Design review of an antibody Fv against Immunity protein 51

The site on bacterial Immunity protein 51 posed a mixed chemical problem: strands carrying hydrophobic side chains lay beside loops rich in aspartate and glutamate. A binder covering such a surface has to fit the nonpolar part while making up for the water it strips from the charged part. All structures and binding outcomes described here came from computation, and none was measured.

Target sequence: MEAYNFETTIKPFFWVASEKTFSVCLNAGTYKPDIFDWRKDEGFEGNGYDWVSLAKVFVNEKRPDIAEEIKFDPEADMFCAYSSNPEKLKEFVLDFKKTCEDELAIQDLFSRAELD

Starting Fv: VH: QVQLVQSGAEVKKPGSSVKVSCKASGYDFKMGSIAWVRQAPGQGLEWMGIIFIGIDYTYYNQRFKGRVTITADESTSTAYMELSSLRSEDTAVYYCARKDPEIQALLYWGQGTLVTVSS VL: DIVMTQTPLSLSVTPGQPASISCRSSQSLGKKKSYIRLHWYLQKPGQSPQLLIYKLSNRASGVPDRFSGSGSGTDFTLKISRVEAEDVGVYYCMQSLEFPYTFGQGTKLEIK

Modelled complex:
């Protein structure tokens, strides 16, 4: 029950599991691309690197307790976060998506993102 | 220890296809990626494409998109590159390489597979 | 596509002397030096390429400290402080900022 609801809840983020390592990924441009629009002149394009920049601000400010558990492996067209701790990674993506759905909260966090 | 072992050399006729294998060991194959790079005799390195196995995502260099297919078999930890409609210009050594997520570069390389296309 | 241009295409160096190889990208590879996705490879005769320098200036494991990378924006340099016989081969820069990944044309280093 939780696994079914979890994967549905985190869409369009998607979950990948292996024996020891877990990932949560997002195809850039498919989810809330407008978050990045107002800083476009600085070089933010809404690509996978920009999503990591945003996610780093989120985790460092809102979830510092899990920051060292969460690593990132982006490409230009793909955001990806991974961990050997699936429970912490699930907490990350649920909280991160919830924050992305709150327009004021996510724009406040994005205002502090550094271009990668 | 990460290791990539490729299939042996092949001699092919123009118009045929070749499928090169790359068997990976020493890391979590499903959570990784395999890129393919070729090198014609006396020439430089040419990136062909990449597969991210666990997310079933592939990207092909446009120069090869119509002729190259990259796949993987998780059960055997083996990636494949198939090049169709072979021409003499496709004579090259074909390498597989693993992108390292922390380094963000192709760190481990296979030994290379010579494919010779002769008319 | 990001075009990577290497100069020179060939070098002949007396053992013990320094060598410098330039790589220029057709667009910026990043603003923060610690994350610039520019790498250097060496392909020794008859071998697969091997990673020397990753993300601008980080030496890969086992690479001697006589190799160093530097640069910013679109201009990058690989330096060898004292060339040794084992350094013979072809050097490539590569960018991994965006697909397709692209290599420079290569710089052949020979001992004179």
């Amino acid at each position: 029950m939780e696994a079914y609801n979890f994967e549905t809840t985190i869409k369009p983020f998607f979950w990948v599991a292996s024996e020891k390592t877990f990932s949560v990924c997002l195809n850039a441009g498919t989810y809330k691309p407008d978050i990045f629009d107002w800083r476009k002149d600085e070089g933010f394009e809404g690509n996978g690197y920009d999503w990591v920049s945003l996610a780093k601000v989120f985790v460092n400010e809102k979830r510092p307790d899990i920051a060292e558990e969460i690593k990132f492996d982006p490409e230009a067209d793909m955001f990806c976060a991974y961990s050997s701790n699936p429970e912490k990674l699930k907490e990350f993506v649920l909280d991160f998506k919830k924050t992305c759905e709150d327009e004021l909260a996510i724009q406040d966090l994005f205002s502090r993102a550094e271009l990668d | 220890q990460v290791q990539l072992v490729q299939s042996g050399a092949e001699v092919k006729k123009p118009g045929s296809s070749v499928k090169v294998s790359c068997k990976a060991s020493g890391y979590d194959f499903k959570m990784g990626s395999i890129a393919w790079v070729r090198q014609a005799p006396g020439q430089g390195l040419e990136w062909m494409g990449i597969i991210f196995i666990g997310i079933d995502y592939t990207y092909y260099n446009q120069r090869f998109k119509g002729r190259v297919t990259i796949t993987a078999d998780e059960s055997t930890s083996t990636a494949y590159m198939e090049l169709s409609s072979l021409r003499s210009e496709d004579t090259a050594v074909y390498y597989c390489a693993r992108k390292d997520p922390e380094i963000q570069a192709l760190l481990y390389w296979g030994q290379g597979t010579l494919v010779t296309v002769s008319s | 596509d990001i075009v990577m241009t290497q100069t020179p295409l060939s070098l002949s160096v007396t053992p013990g002397q320094p060598a410098s190889i330039s790589c220029r990208s057709s667009q910026s590879l990043g603003k923060k030096k610690s994350y610039i996705r520019l790498h250097w490879y060496l392909q020794k005769p008859g071998q697969s390429p091997q990673l020397l320098i990753y993300k601008l200036s980080n030496r890969a494991s086992g690479v001697p400290d006589r190799f160093s990378g530097s640069g910013s924006g679109t201009d990058f340099t690989l330096k060898i402080s004292r060339v040794e016989a084992e350094d013979v081969g072809v050097y490539y820069c590569m960018q991994s900022l965006e697909f397709p990944y692209t290599f420079g044309q290569g710089t052949k280093l020979e001992i004179k």

Numbering runs sequentially along each chain and follows no antibody scheme. Binder residues are labelled heavy or light, and all others belong to the target. In the starting model, CDR-H1 and CDR-H2 lay over the target's strands, CDR-H3 faced Asp73 and Glu75, and the light chain reached Tyr49 and the C-terminal Asp116. This design served as the first lead.

Step 1, heavy p.Asp28Thr, sharply decreased predicted affinity. Heavy Asp28, in CDR-H1, had formed a hydrogen bond with target Ser18, whereas the threonine variant could not be placed reliably on the target. Threonine can also hydrogen bond, but it is neutral and branches near the backbone, so the charge or geometry of the carboxylate may have mattered. Aspartate was retained.

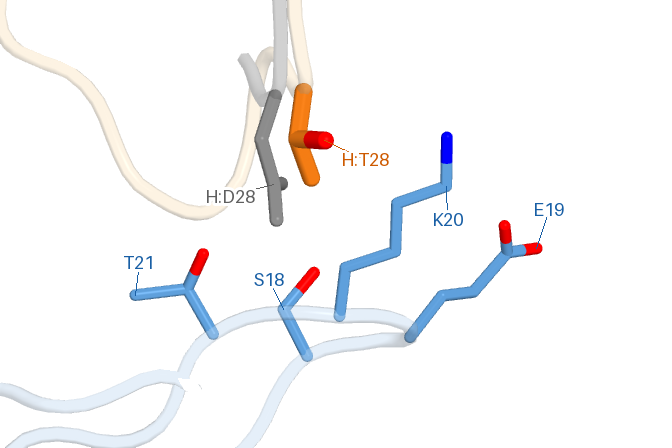
Heavy p.Asp28Thr beside target Ser18 and Thr21, with the old side chain in gray, the new one in orange and target residues in blue. Each close-up shows one of several predicted models, with close polar atoms joined by dashes; only those that persist from model to model count as bonds in the text.

In step 2, heavy p.Lys99Thr scored far below the current lead and was dropped. From CDR-H3, the lysine had made salt bridges with target Asp73 and Glu75. No dependable model of the new complex emerged, but a short, neutral side chain would presumably leave those carboxylates without their countercharge.

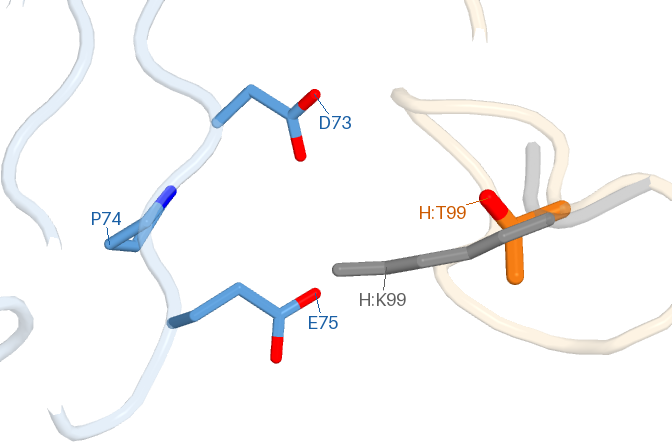
Heavy p.Lys99Thr with target Asp73, Pro74 and Glu75.

Light p.Leu97Phe, in step 3, left predicted affinity essentially unchanged. Like leucine, phenylalanine at this CDR-L3 position rested against target Tyr49 and hydrogen bonded to it through the binder's backbone. Extra packing elsewhere, of heavy Lys30 on Ser18 and light Lys32 on Asp116, brought no evident benefit. The ring seemed to do the same job as leucine, which stayed in the lead.

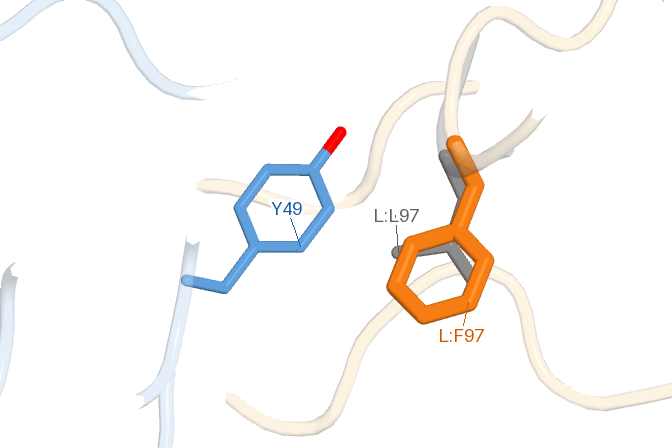
Light p.Leu97Phe next to target Tyr49.

Step 4 introduced heavy p.Met31Gly/light p.Arg37Tyr, and predicted affinity decreased steeply. Heavy Met31 of CDR-H1 had lain across target Val16, Ser18, Thr21, Phe22 and Ser23, while light Arg37 of CDR-L1 had packed against Tyr49 and formed a salt bridge with Asp116. The variant's binding position was uncertain. Glycine removed a broad packing surface and tyrosine removed a charge, so either could have been responsible. Neither was kept.

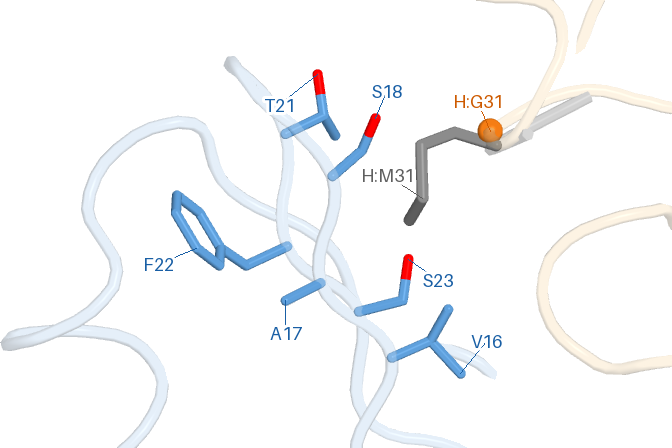
Heavy p.Met31Gly among target Val16, Ser18, Thr21, Phe22 and Ser23.

The pair in step 5, heavy p.Gly54Asn/light p.Leu97Ile, scored far below the current lead and was discarded. Heavy Gly54 of CDR-H2 had only grazed target Val16, and light Leu97 had sat against Tyr49. With no trustworthy structure for the variant, the cause remained open. Asparagine may have crowded a turn suited to glycine, or the branching of isoleucine may have disturbed CDR-L3.

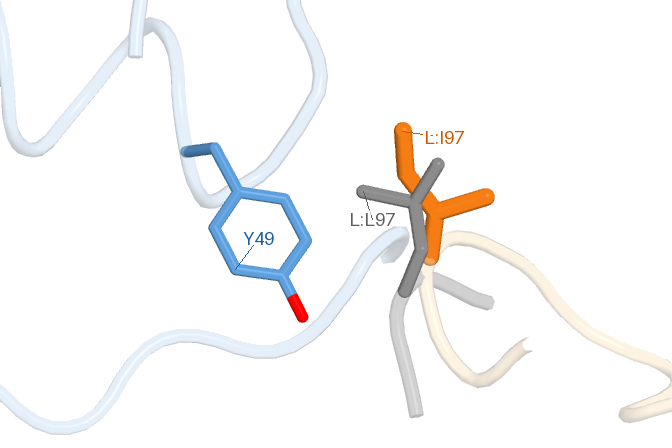
Light p.Leu97Ile alongside target Tyr49.

With light p.Tyr35Asn in step 6, predicted affinity increased. The CDR-L1 tyrosine had simply packed against target Asp116; asparagine preserved that packing and added a hydrogen bond to the same residue. A compact amide donor was probably a better partner for the acidic chain end than a bulky ring. This variant became the current lead.

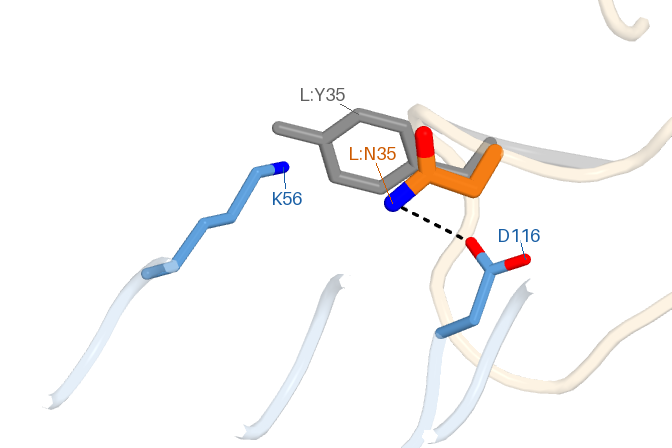
Light p.Tyr35Asn with target Lys56 and Asp116.

Step 7, heavy p.Gln104Glu/light p.Glu98Gln, produced a large increase in predicted affinity. In CDR-H3, heavy Gln104 had hydrogen bonded to target Asp73, and the glutamate packed against Pro74 instead. In CDR-L3, light Glu98 had only brushed Ala76, and the glutamine lightly touched both Ala76 and Glu45. Elsewhere, heavy Lys30 gained packing on Val16, heavy Phe52 met Met78, and heavy Ile55 exchanged Val16 for Cys25. Hydrogen bonds from heavy Tyr57 to Asp77 and from the light Leu97 backbone to Tyr49 were lost.

Together the substitutions moved a negative charge without altering the net charge. Reduced repulsion near target Glu45 was a plausible reason for the gain, but neither substitution was tested alone, so the credit belonged to the pair. Both were carried forward.

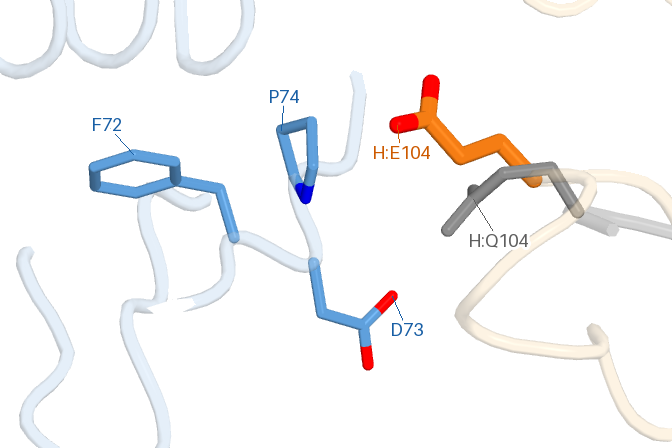
Heavy p.Gln104Glu near target Phe72, Asp73 and Pro74.

In step 8, heavy p.Asp28Tyr/light p.Ser34Trp scored far below the current lead and was set aside. Heavy Asp28 had bonded to target Ser18, while light Ser34 of CDR-L1 had no persistent target contact at this stage. The variant yielded no reliable binding arrangement. The result agreed with the earlier cost of replacing heavy Asp28, although the bulk of tryptophan could also have contributed.

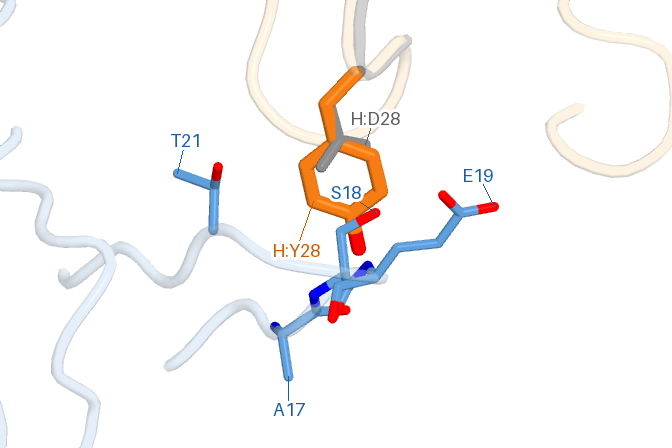
Heavy p.Asp28Tyr beside target Ala17, Ser18, Glu19 and Thr21.

Light p.Lys33Arg, in step 9, scored above the current lead and replaced it. The CDR-L1 lysine had found no stable partner on the target. Arginine formed a salt bridge with Asp50, hydrogen bonded to the backbones of Gly43 and Asp116, and packed against Leu115. Its neighbor, light Ser34, also gained hydrogen bonds to the Leu115 backbone. Because the charge was unchanged, the benefit probably came from the flat guanidinium group, which can donate hydrogen bonds in several directions at once.

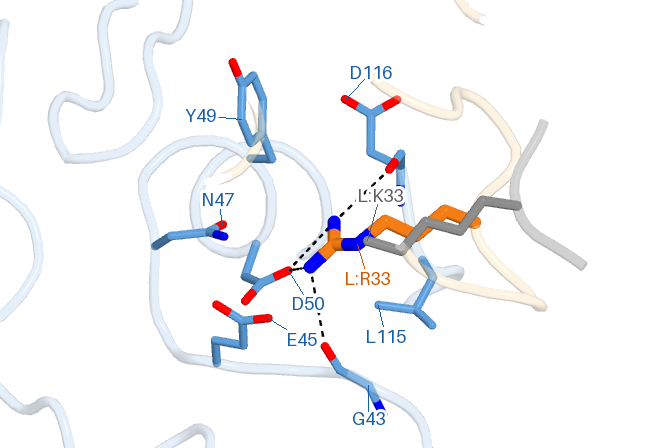
Light p.Lys33Arg with target Gly43, Asp50, Leu115 and Asp116.

Step 10 was heavy p.Lys99Arg, which greatly decreased predicted affinity. Arginine reproduced the lysine's salt bridges with target Asp73 and Glu75, its hydrogen bond to the Pro74 backbone and its packing on Glu75. Other heavy-chain contacts shifted: heavy Phe52 left Met78, for example, and heavy Tyr57 traded packing on Asn27 for a hydrogen bond to Asp77. These contacts did not explain so large a loss. Since threonine had also fared poorly, the site may have required both the charge and the smaller tip of lysine, which was retained.

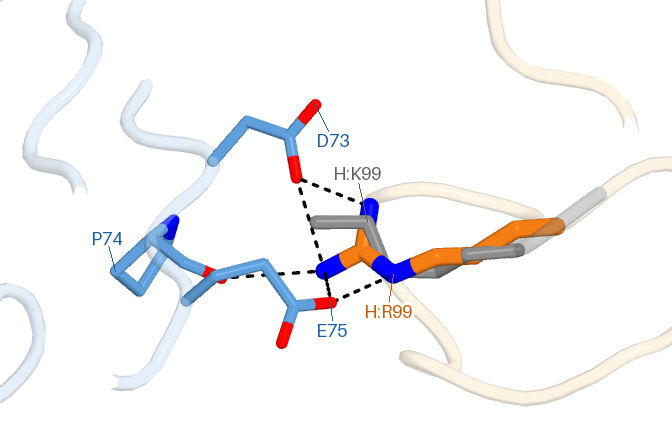
Heavy p.Lys99Arg facing target Asp73, Pro74 and Glu75.

In step 11, light p.Arg37Ser scored far below the current lead. Arginine had packed against target Tyr49 and held Asp116 through a salt bridge, packing and a hydrogen bond to its backbone. Serine scarcely reached Tyr49. Light Arg33 also lost its bonds to the Gly43 and Asp116 backbones, and light Ser34 lost its main-chain pairing with Leu115. New bonds, including heavy Ser33 to Glu75, did not compensate. Light Arg37 thus appeared to support the surrounding loop as well as its own contacts, and it stayed.

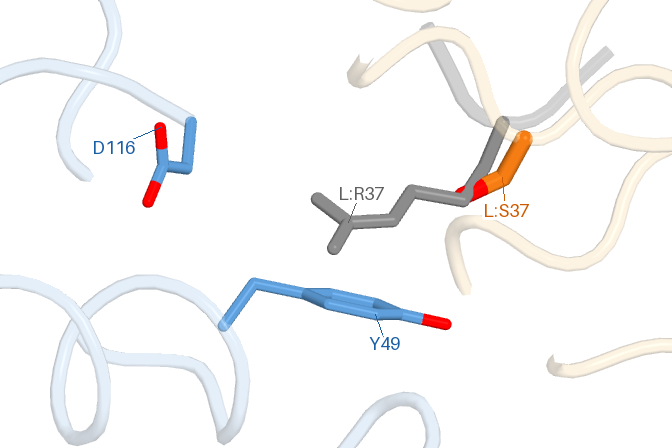
Light p.Arg37Ser with target Tyr49 and Asp116.

For light p.Arg37Tyr/light p.Leu97Thr, in step 12, predicted affinity decreased sharply, and the lead stood. Both original side chains had packed against target Tyr49, and the arginine had also paired with Asp116. The new contacts could not be modelled with confidence. Given the serine result, losing the arginine was a likely cause, though a separate cost from the smaller, more polar threonine could not be excluded.

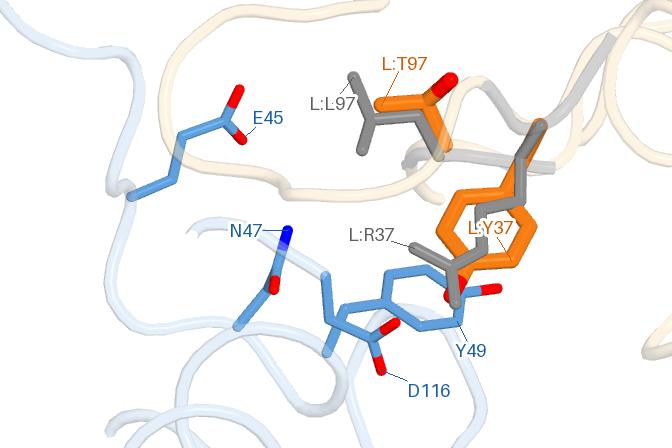
Light p.Arg37Tyr/light p.Leu97Thr near target Glu45, Asn47, Tyr49 and Asp116.

Heavy p.Pro101Arg, in step 13, scored about level with the current lead and was not adopted. The CDR-H3 proline had rested on target Asp73. Arginine kept that contact and added a salt bridge to Asp73, a hydrogen bond to Ser23 and packing on Tyr82, while other contacts shifted much as in step 10. The cost of desolvating and ordering a long side chain, or of giving up proline's rigidity, may have cancelled the added interactions.

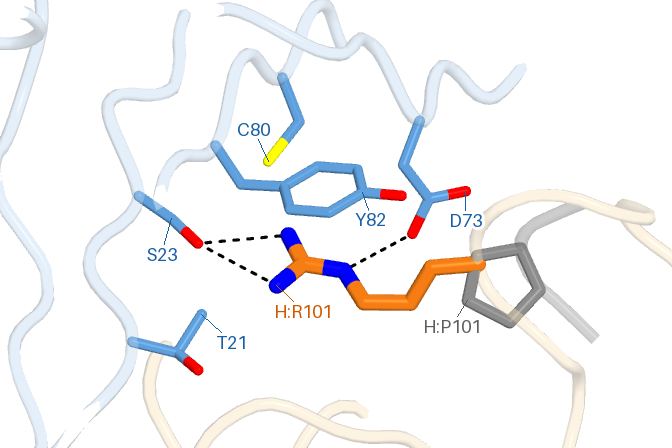
Heavy p.Pro101Arg among target Ser23, Asp73 and Tyr82.

Step 14, heavy p.Glu104Leu, brought a large decrease in predicted affinity, so glutamate remained. In the current lead it made only glancing contact with target Tyr49 and Pro74, and the leucine variant had no well-defined position on the target. Such faint contacts did not account for the loss. Both glutamine and glutamate had supported a modelled complex, suggesting that this position suited a polar side chain.

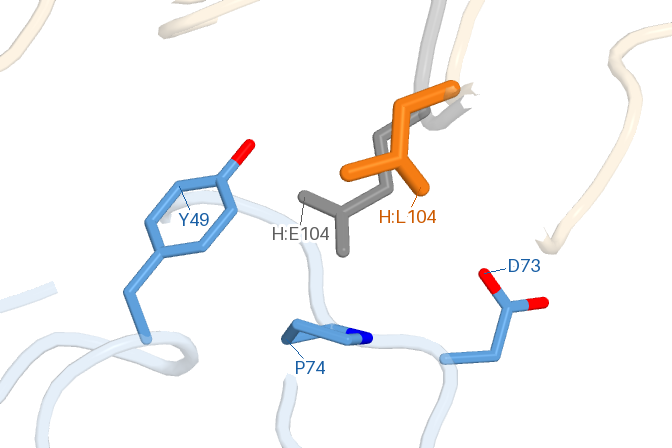
Heavy p.Glu104Leu with target Tyr49, Asp73 and Pro74.

The best design overall was the lead from step 9, carrying heavy p.Gln104Glu/light p.Lys33Arg/light p.Tyr35Asn/light p.Glu98Gln. Its predicted affinity was far above that of the start, and its interface was modelled with confidence. In that model, light Gln98 formed a hydrogen bond with target Glu45.

Final Fv: VH: QVQLVQSGAEVKKPGSSVKVSCKASGYDFKMGSIAWVRQAPGQGLEWMGIIFIGIDYTYYNQRFKGRVTITADESTSTAYMELSSLRSEDTAVYYCARKDPEIEALLYWGQGTLVTVSS VL: DIVMTQTPLSLSVTPGQPASISCRSSQSLGKKRSNIRLHWYLQKPGQSPQLLIYKLSNRASGVPDRFSGSGSGTDFTLKISRVEAEDVGVYYCMQSLQFPYTFGQGTKLEIK

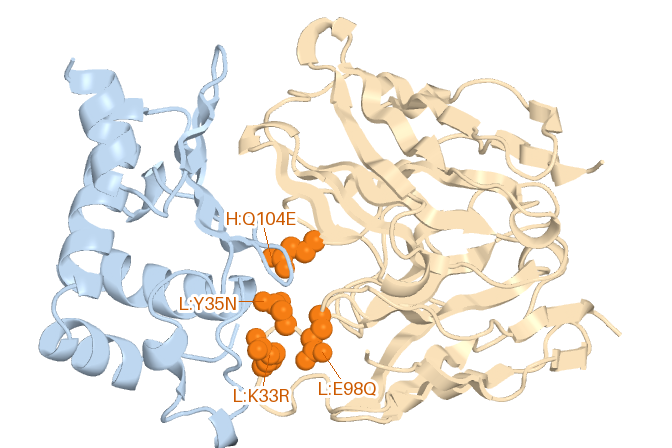
The whole final complex, with the target in pale blue, the binder in pale orange and side chains that differ from the start as orange spheres.

Against this target, the predictions favored positive groups of a particular shape at the acidic patches: lysine at heavy 99 for Asp73 and Glu75, arginine at light 37 for Asp116 and neighboring Tyr49, and arginine at light 33 for Asp50 and the nearby target backbone. Around these they favored aspartate at heavy 28 for Ser18, asparagine at light 35 for Asp116, and heavy Glu104 together with light Gln98. Heavy Met31, heavy Phe52, heavy Ile55 and heavy Tyr57 supplied the packing around target Val16 and Met78, although their individual contributions were not isolated. Either leucine or phenylalanine served at light 97 against Tyr49.

The predictions argued against shortening and neutralizing heavy Lys99 or light Arg37, replacing heavy Asp28, or putting a hydrophobic residue such as leucine at heavy 104. They also cautioned against treating lysine and arginine as interchangeable, and against assuming that more contacts would mean higher predicted affinity.